How do you get a small protein to grip a surface where greasy side chains sit among histidines, positive charges and backbone groups available for hydrogen bonding? That was the problem posed by this site on the non-heme iron oxygenase ferredoxin subunit from a Candidatus Bathyarchaeota archaeon. Every structure and outcome I describe was computed, and none was measured.

Here was the target: MADQLHKNQSYAFGTSRDNRSQRETPNRLKTGASHSLAKLVKIAEKRDLTEGSGRVVNVEGRSIALFRVKDEYFALANVCLHRGGPLGEGSLNGSTITCPWHGWKFDVRTGSFTVIPTLKVTTYKVREQNGSVMVEIP

And here was the starting design, an 83-residue minibinder: MPNLKRPPRKGLGRYIPPELIELPPDYKATQAPRVRLPDGSIRYLVIMAAPDPEDPSKRAYQLHLLSEEEFEAFIKTEEEFFQ

Backbone model:
């Protein structure tokens, strides 16, 4: 991917502009918003998702494609990079999901498009908690 | 053609604002404009779908600068589905 700047700077820019003039990193919560922006939301029961399958789950206005691969869970935005197709309704083969609209294939672990791996669908962090599948929502 | 409008320019993330790039009047995704970077290299400007970071129930668009190799792969993928 030609846009190298976003890899090196994307996570630092949002907070540093507001707080750098003061001084230290201990004030990273000056807005308070960064700590309150991420929350853990239940999206499924582990037993309800068959190994090697995916489904679409809607939580807090987000359409999320949830996949189970070798007893691990992965979550992508349910929006194919191509034209917005519903990835969670596609065909899962191993860790590769095929979009049902135009057949674009993505690695569910990273969100990467297989033909051009620097192009990625949005991913969400997944945690397992007491038989439930939880996702971190920003 | 769909209206592929960019979100407003807020933040300096991965976006290249559309007003900084001159697009041909007959833009098509498969005929993406060429962009010359300061180091002299050529890239292709392609628009792709993503959730809107301000309202994730909506779609937004991202501008991507593809190398020539990446663009050829992209076009080949497009042609395979329209044949």
């Amino acid at each position: 991917m030609a846009d190298q700047l976003h890899k090196n700077q994307s996570y630092a820019f949002g907070t540093s502009r507001d707080n750098r003039s003061q001084r230290e990193t201990p004030n990273r919560l000056k807005t308070g918003a960064s700590h309150s922006l991420a929350k853990l939301v239940k999206i499924a029961e582990k037993r309800d998702l068959t190994e090697g399958s995916g489904r679409v789950v809607n939580v807090e206005g987000r359409s999320i494609a949830l996949f189970r691969v070798k007893d691990e869970y992965f979550a992508l935005a349910n929006v194919c990079l191509h034209r917005g197709g519903p990835l969670g309704e596609g065909s899962l083969n191993g860790s590769t999901i095929t979009c049902p609209w135009h057949g674009w294939k993505f690695d569910v672990r990273t969100g990467s498009f297989t033909v051009i791996p620097t192009l990625k669908v949005t991913t969400y962090k997944v945690r397992e908690q007491n038989g439930s599948v939880m996702v971190e929502i920003p | 053609m769909p209206n592929l409008k960019r979100p407003p320019r807020k933040g300096l993330g991965r976006y290249i604002p559309p007003e900084l790039i001159e697009l041909p009047p007959d833009y098509k995704a498969t005929q993406a404009p060429r962009v010359r970077l300061p180091d002299g290299s050529i890239r292709y400007l392609v628009i792709m779908a993503a959730p809107d970071p301000e309202d994730p129930s909506k779609r937004a668009y991202q501008l991507h600068l593809l190398s020539e190799e990446e663009f050829e792969a992209f076009i080949k993928t497009e042609e395979e589905f329209f044949q």

Each variant was made from the best design so far and compared with it, and only improvements were carried forward.

Following E78N, the binder was predicted to bind about as strongly as before. Glu78, on the binder's helix, had hydrogen-bonded to the target's His82. Asparagine found no lasting partner, but the binder docked differently, which may have masked the loss.

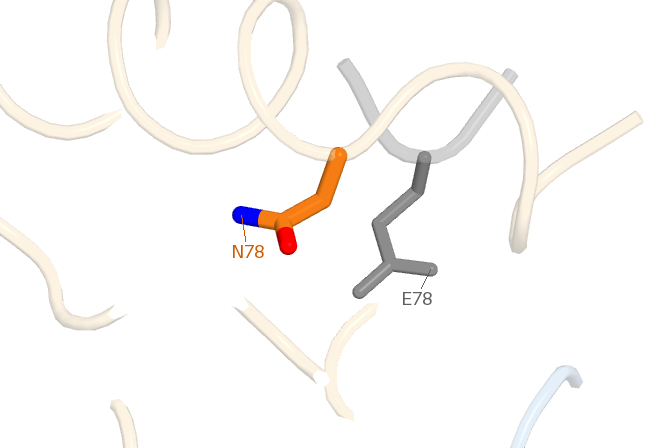
E78N, with the old binder laid onto the new pose, the old side chain gray and the new orange; target residues, otherwise blue, are too distant to appear. Here and below, any dashes link polar atoms that lie close in one sampled model; the text follows the consensus of the predictions, so the two can differ.

When L12D/M48W went in, predicted affinity roughly held. Met48, on the binder's third strand, had nestled against the target's Leu81, Trp104 and Leu119, and tryptophan kept none of these contacts. In a different pose, the binder's loop residue Asp12 gained a backbone hydrogen bond to the target's Arg83, perhaps compensating.

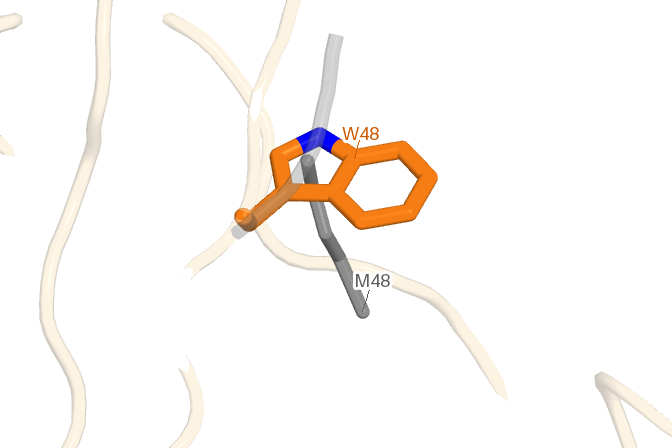
M48W, with the old binder laid onto the new pose and no target residue near enough to draw.

The R14D/I42V/E70Q variant was a far worse binder in the prediction, with no reliable docking. The binder's Arg14 had touched the target's His6, its Glu70 had met the target's Ile116 and hydrogen-bonded to Thr118, and its Ile42 had no regular partner. We cannot pin the loss on one mutation.

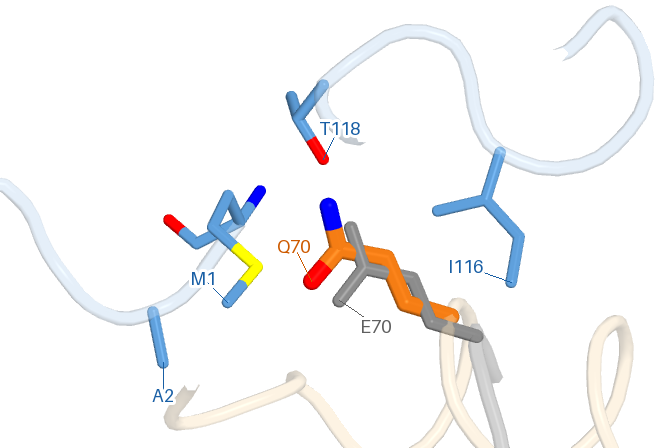
E70Q, laid onto the earlier pose, with target Met1, Ala2, Ile116 and Thr118.

In the model, K10E/R14L/T77A appeared to leave the design better at binding. On the helix, Thr77 had leaned on the target's Trp104, whereas alanine, in a shifted pose, met the target's Val115, a reasonable partner for a methyl group. Neither Glu10 nor Leu14 of the binder made a persistent contact, and some packing was lost elsewhere, so the contacts did not clearly explain the gain. All three mutations were kept.

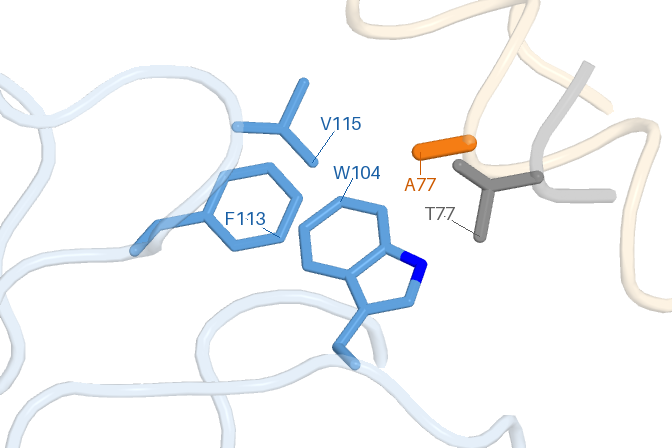
T77A with target Trp104, Phe113 and Val115.

With A49R, the computed verdict was impaired binding. Ala49, on the binder's third strand, had formed a backbone-to-backbone hydrogen bond with the target's Leu81 and rested against Arg83. Arginine only grazed the target's Cys80 and Leu81, and the binder's Ser57 lost its backbone bond to the target's Gly61. A long side chain probably kept the backbones apart.

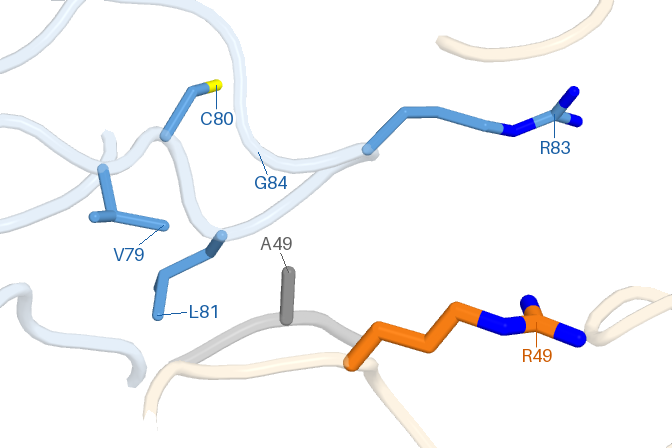
A49R with target Cys80, Leu81 and Arg83.

Following A50E, the design was predicted to bind more weakly. On that same strand, alanine had brushed the target's Val79. Glutamate merely skimmed the target's Leu81, Lys120 and Thr122, and the binder's Pro51 came off the target's Ala77. The new charge may have disturbed packing without earning a salt bridge.

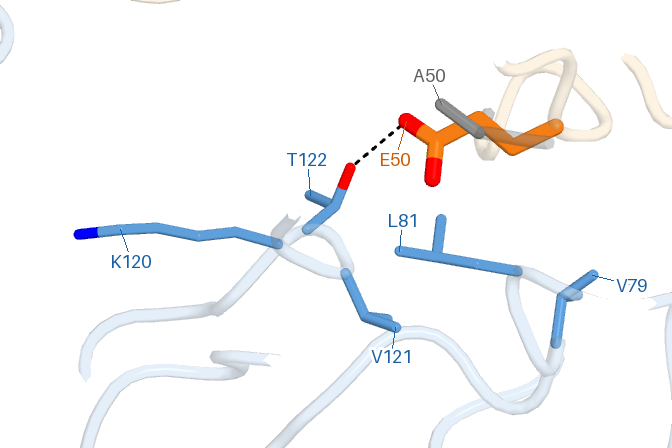
A50E with target Val79, Leu81, Lys120 and Thr122.

When A49L/P51M went in, modelled affinity fell. The binder's Leu49 lost the backbone bond to the target's Leu81, while its Met51 kept the target's Val79 but not Ala77. That again suggested little room at position 49, although replacing proline could also have mattered.

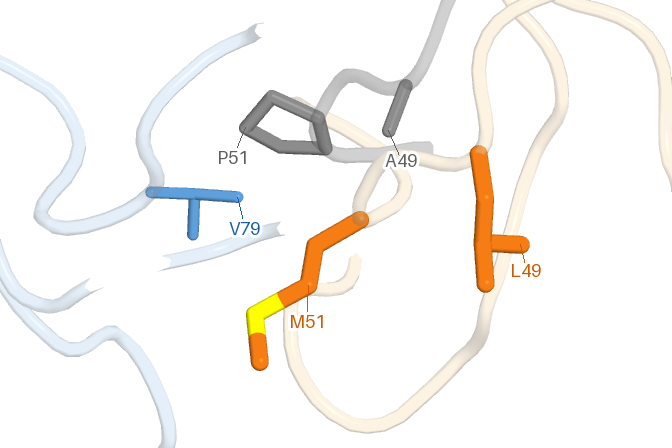
A49L/P51M with target Val79, the old binder laid onto the new pose.

The E78L variant was a worse predicted binder than the best design so far. By now the binder's Glu78 had both its hydrogen bond to the target's His82 and a salt bridge to Arg83, whereas leucine simply lay against His82. Since asparagine had been tolerated earlier, albeit in another pose, polarity may have mattered more than charge.

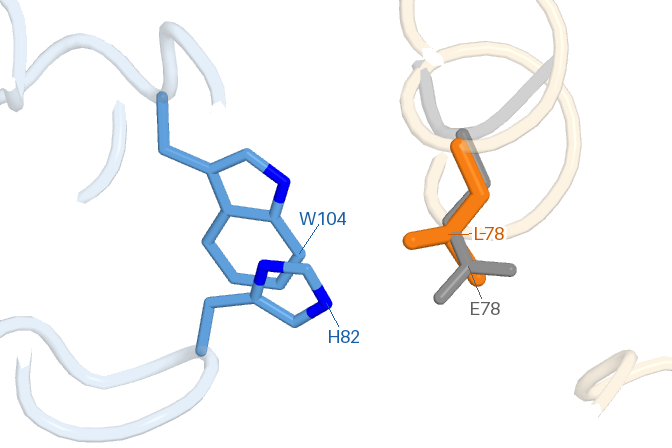
E78L with target His82 and Trp104, the old binder laid onto the new pose.

In the model, L23E/F81R left the design better at binding. The binder's loop residue Leu23 had lacked a stable partner, but glutamate formed a salt bridge with the target's Arg83. Its Phe81 had covered the target's His102, Gly103 and Trp104, and arginine moved to His82, near the like charge of Arg83. As the pose shifted, the binder's Arg9 also bonded to the target's backbone at Thr118 and Lys120. The salt bridge was a plausible contributor, though neither mutation was tested alone. Both were kept.

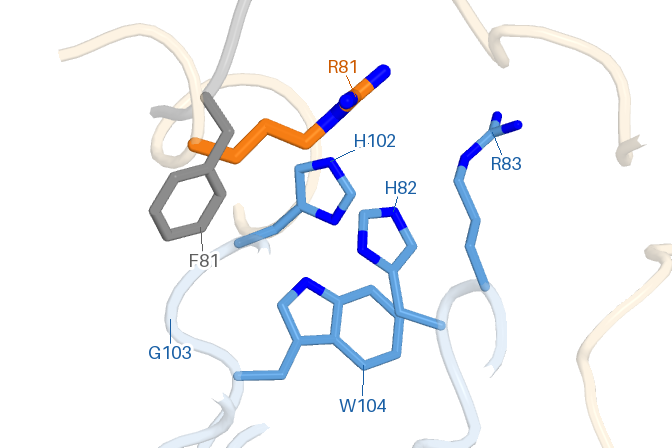
F81R with target His82, Arg83, His102, Gly103 and Trp104.

With R59M/L66D/E78A, the computed verdict was severe impairment, and no trustworthy complex emerged. On the binder's fourth strand, Arg59 had made only glancing contacts, but Leu66 had sat against the target's Leu119. A charge beside that leucine could have been costly, as could losing the bond from the binder's Glu78 to the target's His82.

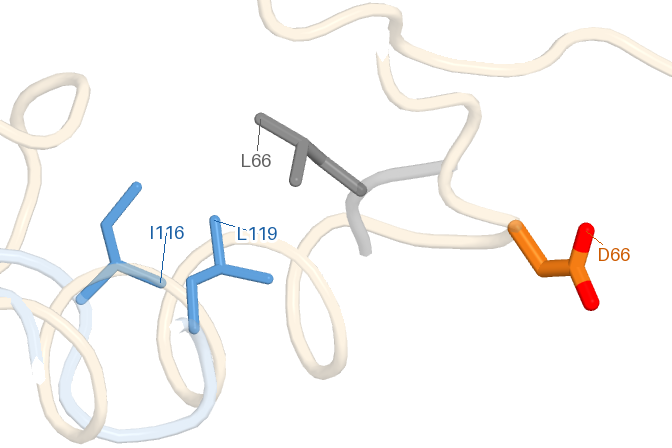
L66D, laid onto the earlier pose, with target Ile116 and Leu119.

Following L66N alone, the design was predicted to bind far more weakly, again without convincing docking. Asparagine is close to leucine in size but polar, so the contact with the target's Leu119 probably depended on hydrophobic character.

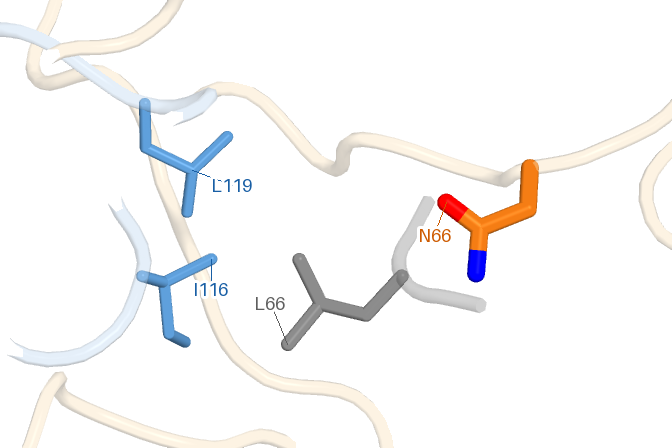
L66N, laid onto the earlier pose, with target Ile116 and Leu119.

When A73L went in, predicted affinity rose. From the binder's helix, alanine had scarcely reached the target's Val115 and Ile116. Leucine settled against both, apparently filling a hydrophobic gap, and the binder's Phe82 gained a backbone hydrogen bond with the target's His102. This mutation was kept.

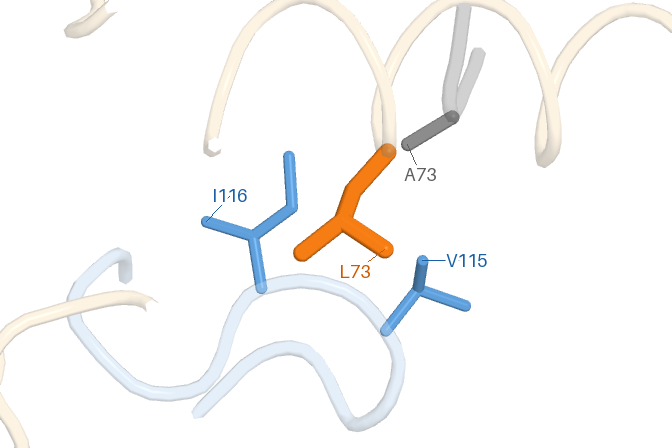
A73L with target Val115 and Ile116.

The E23N/A49K/E70I variant was a much poorer binder in the model and could not be placed with confidence. The replaced residues had supplied, respectively, the salt bridge to the target's Arg83, the backbone bond to its Leu81 and a hydrogen bond to its Thr118. Lysine fitted the pattern of trouble with bulk at position 49, but all three could have contributed.

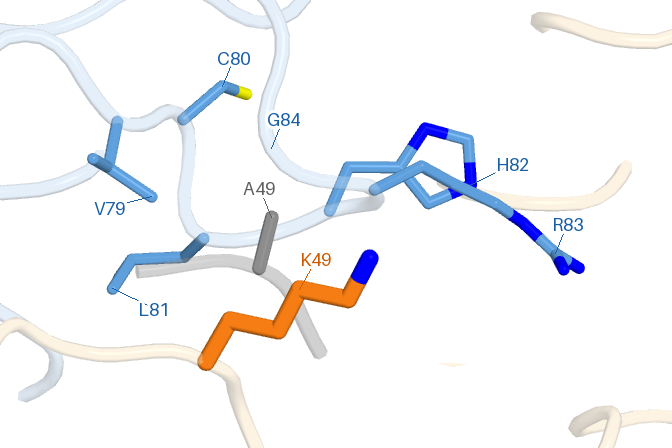
A49K with target Cys80, Leu81, His82 and Arg83.

In the model, E10D/L66F/E70D appeared to leave the design worse at binding. The binder's Glu10 had by now come to lie against the target's Lys120 and hydrogen-bond to Thr122, whereas aspartate only brushed the target's Arg20. The binder's Asp70 kept the target's Ile116 but lost Thr118, and its Phe66 still met the target's Leu119. The shorter acids may have lacked reach, though the aromatic ring could have shared the blame.

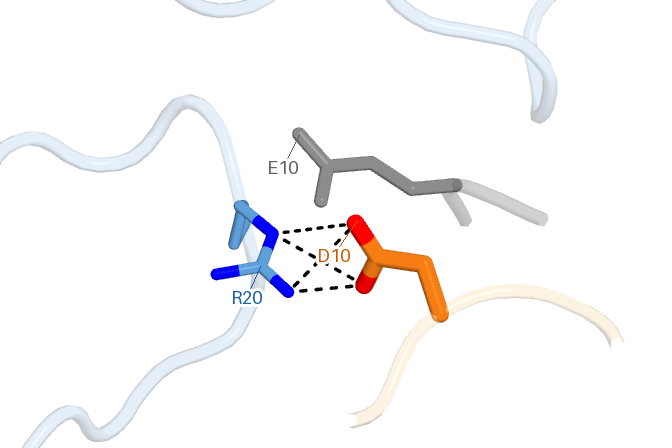
E10D with target Arg20, the old binder laid onto the new pose.

With L66I, the computed verdict was weaker binding. Isoleucine still touched the target's Leu119, but the pose shifted and the binder's Leu4 left the target's Pro117. Shape, then, seemed to matter here as well as greasiness.

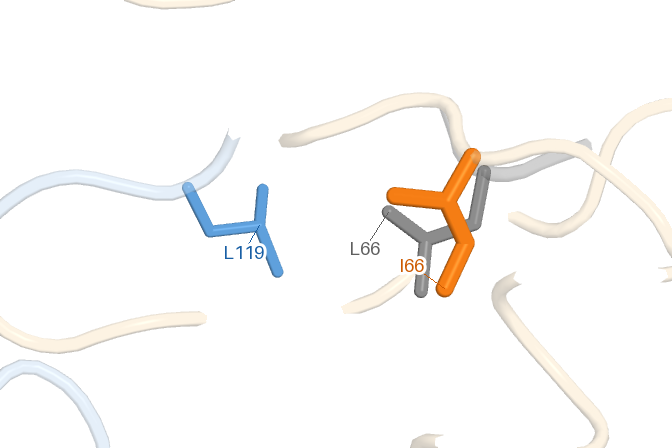
L66I with target Leu119, the old binder laid onto the new pose.

Following E10K/R81F, the design was predicted to bind more weakly. Both mutations restored starting residues. The binder's Lys10 lost glutamate's hold on the target's Lys120 and Thr122, possibly through repulsion between the lysines. Its Phe81 kept the target's His102 but not His82, so either reversal could have been responsible.

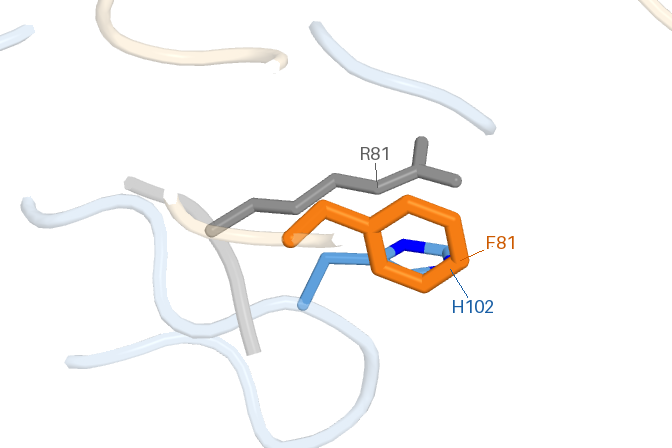
R81F with target His102, the old binder laid onto the new pose.

When P24W/E78A went in, modelled affinity dropped. In the binder's loop, tryptophan lay against the target's Arg83 as proline had, but the neighbouring Glu23 lost its salt bridge. On the helix, alanine gave up the hydrogen bond to the target's His82. New contacts from the binder's Arg59 and Tyr61 apparently did not make up for those polar losses.

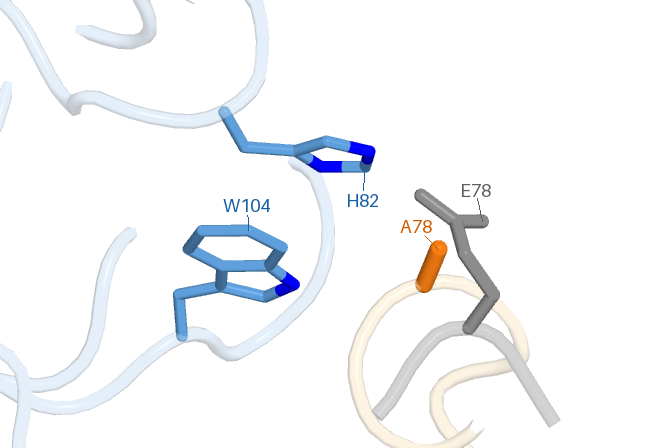
E78A with target His82 and Trp104, the old binder laid onto the new pose.

So the best design overall carried K10E/R14L/L23E/A73L/T77A/F81R. It was predicted to bind far better than the starting design, through a confidently modelled interface.

Here was its sequence: MPNLKRPPREGLGLYIPPELIEEPPDYKATQAPRVRLPDGSIRYLVIMAAPDPEDPSKRAYQLHLLSEEEFELFIKAEEERFQ

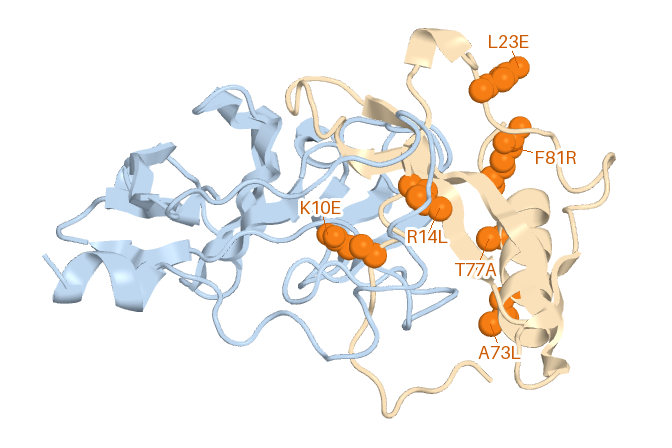
The final complex, with the target pale blue, the binder pale orange and side chains that differ from the start as orange spheres.

What did this target want from a binder? The predictions favored well-fitted hydrophobic side chains: leucine at binder position 66 against the target's Leu119, and leucine at 73 against its Val115 and Ile116. They also favored a small alanine at 49, where the binder's backbone paired with the target's Leu81. Single mutations supported each of these, along with a polar residue at 78, where glutamate bonded to the target's His82.

Less certainly, because the mutations came in groups, the predictions favored glutamates at binder positions 10, 23 and 70, reaching the target's Thr122, Arg83 and Thr118 respectively, together with alanine at 77 and arginine at 81. They argued against bulk at 49, glutamate at 50, leucine at 78 and a differently branched side chain at 66, and most sharply against making position 66 polar.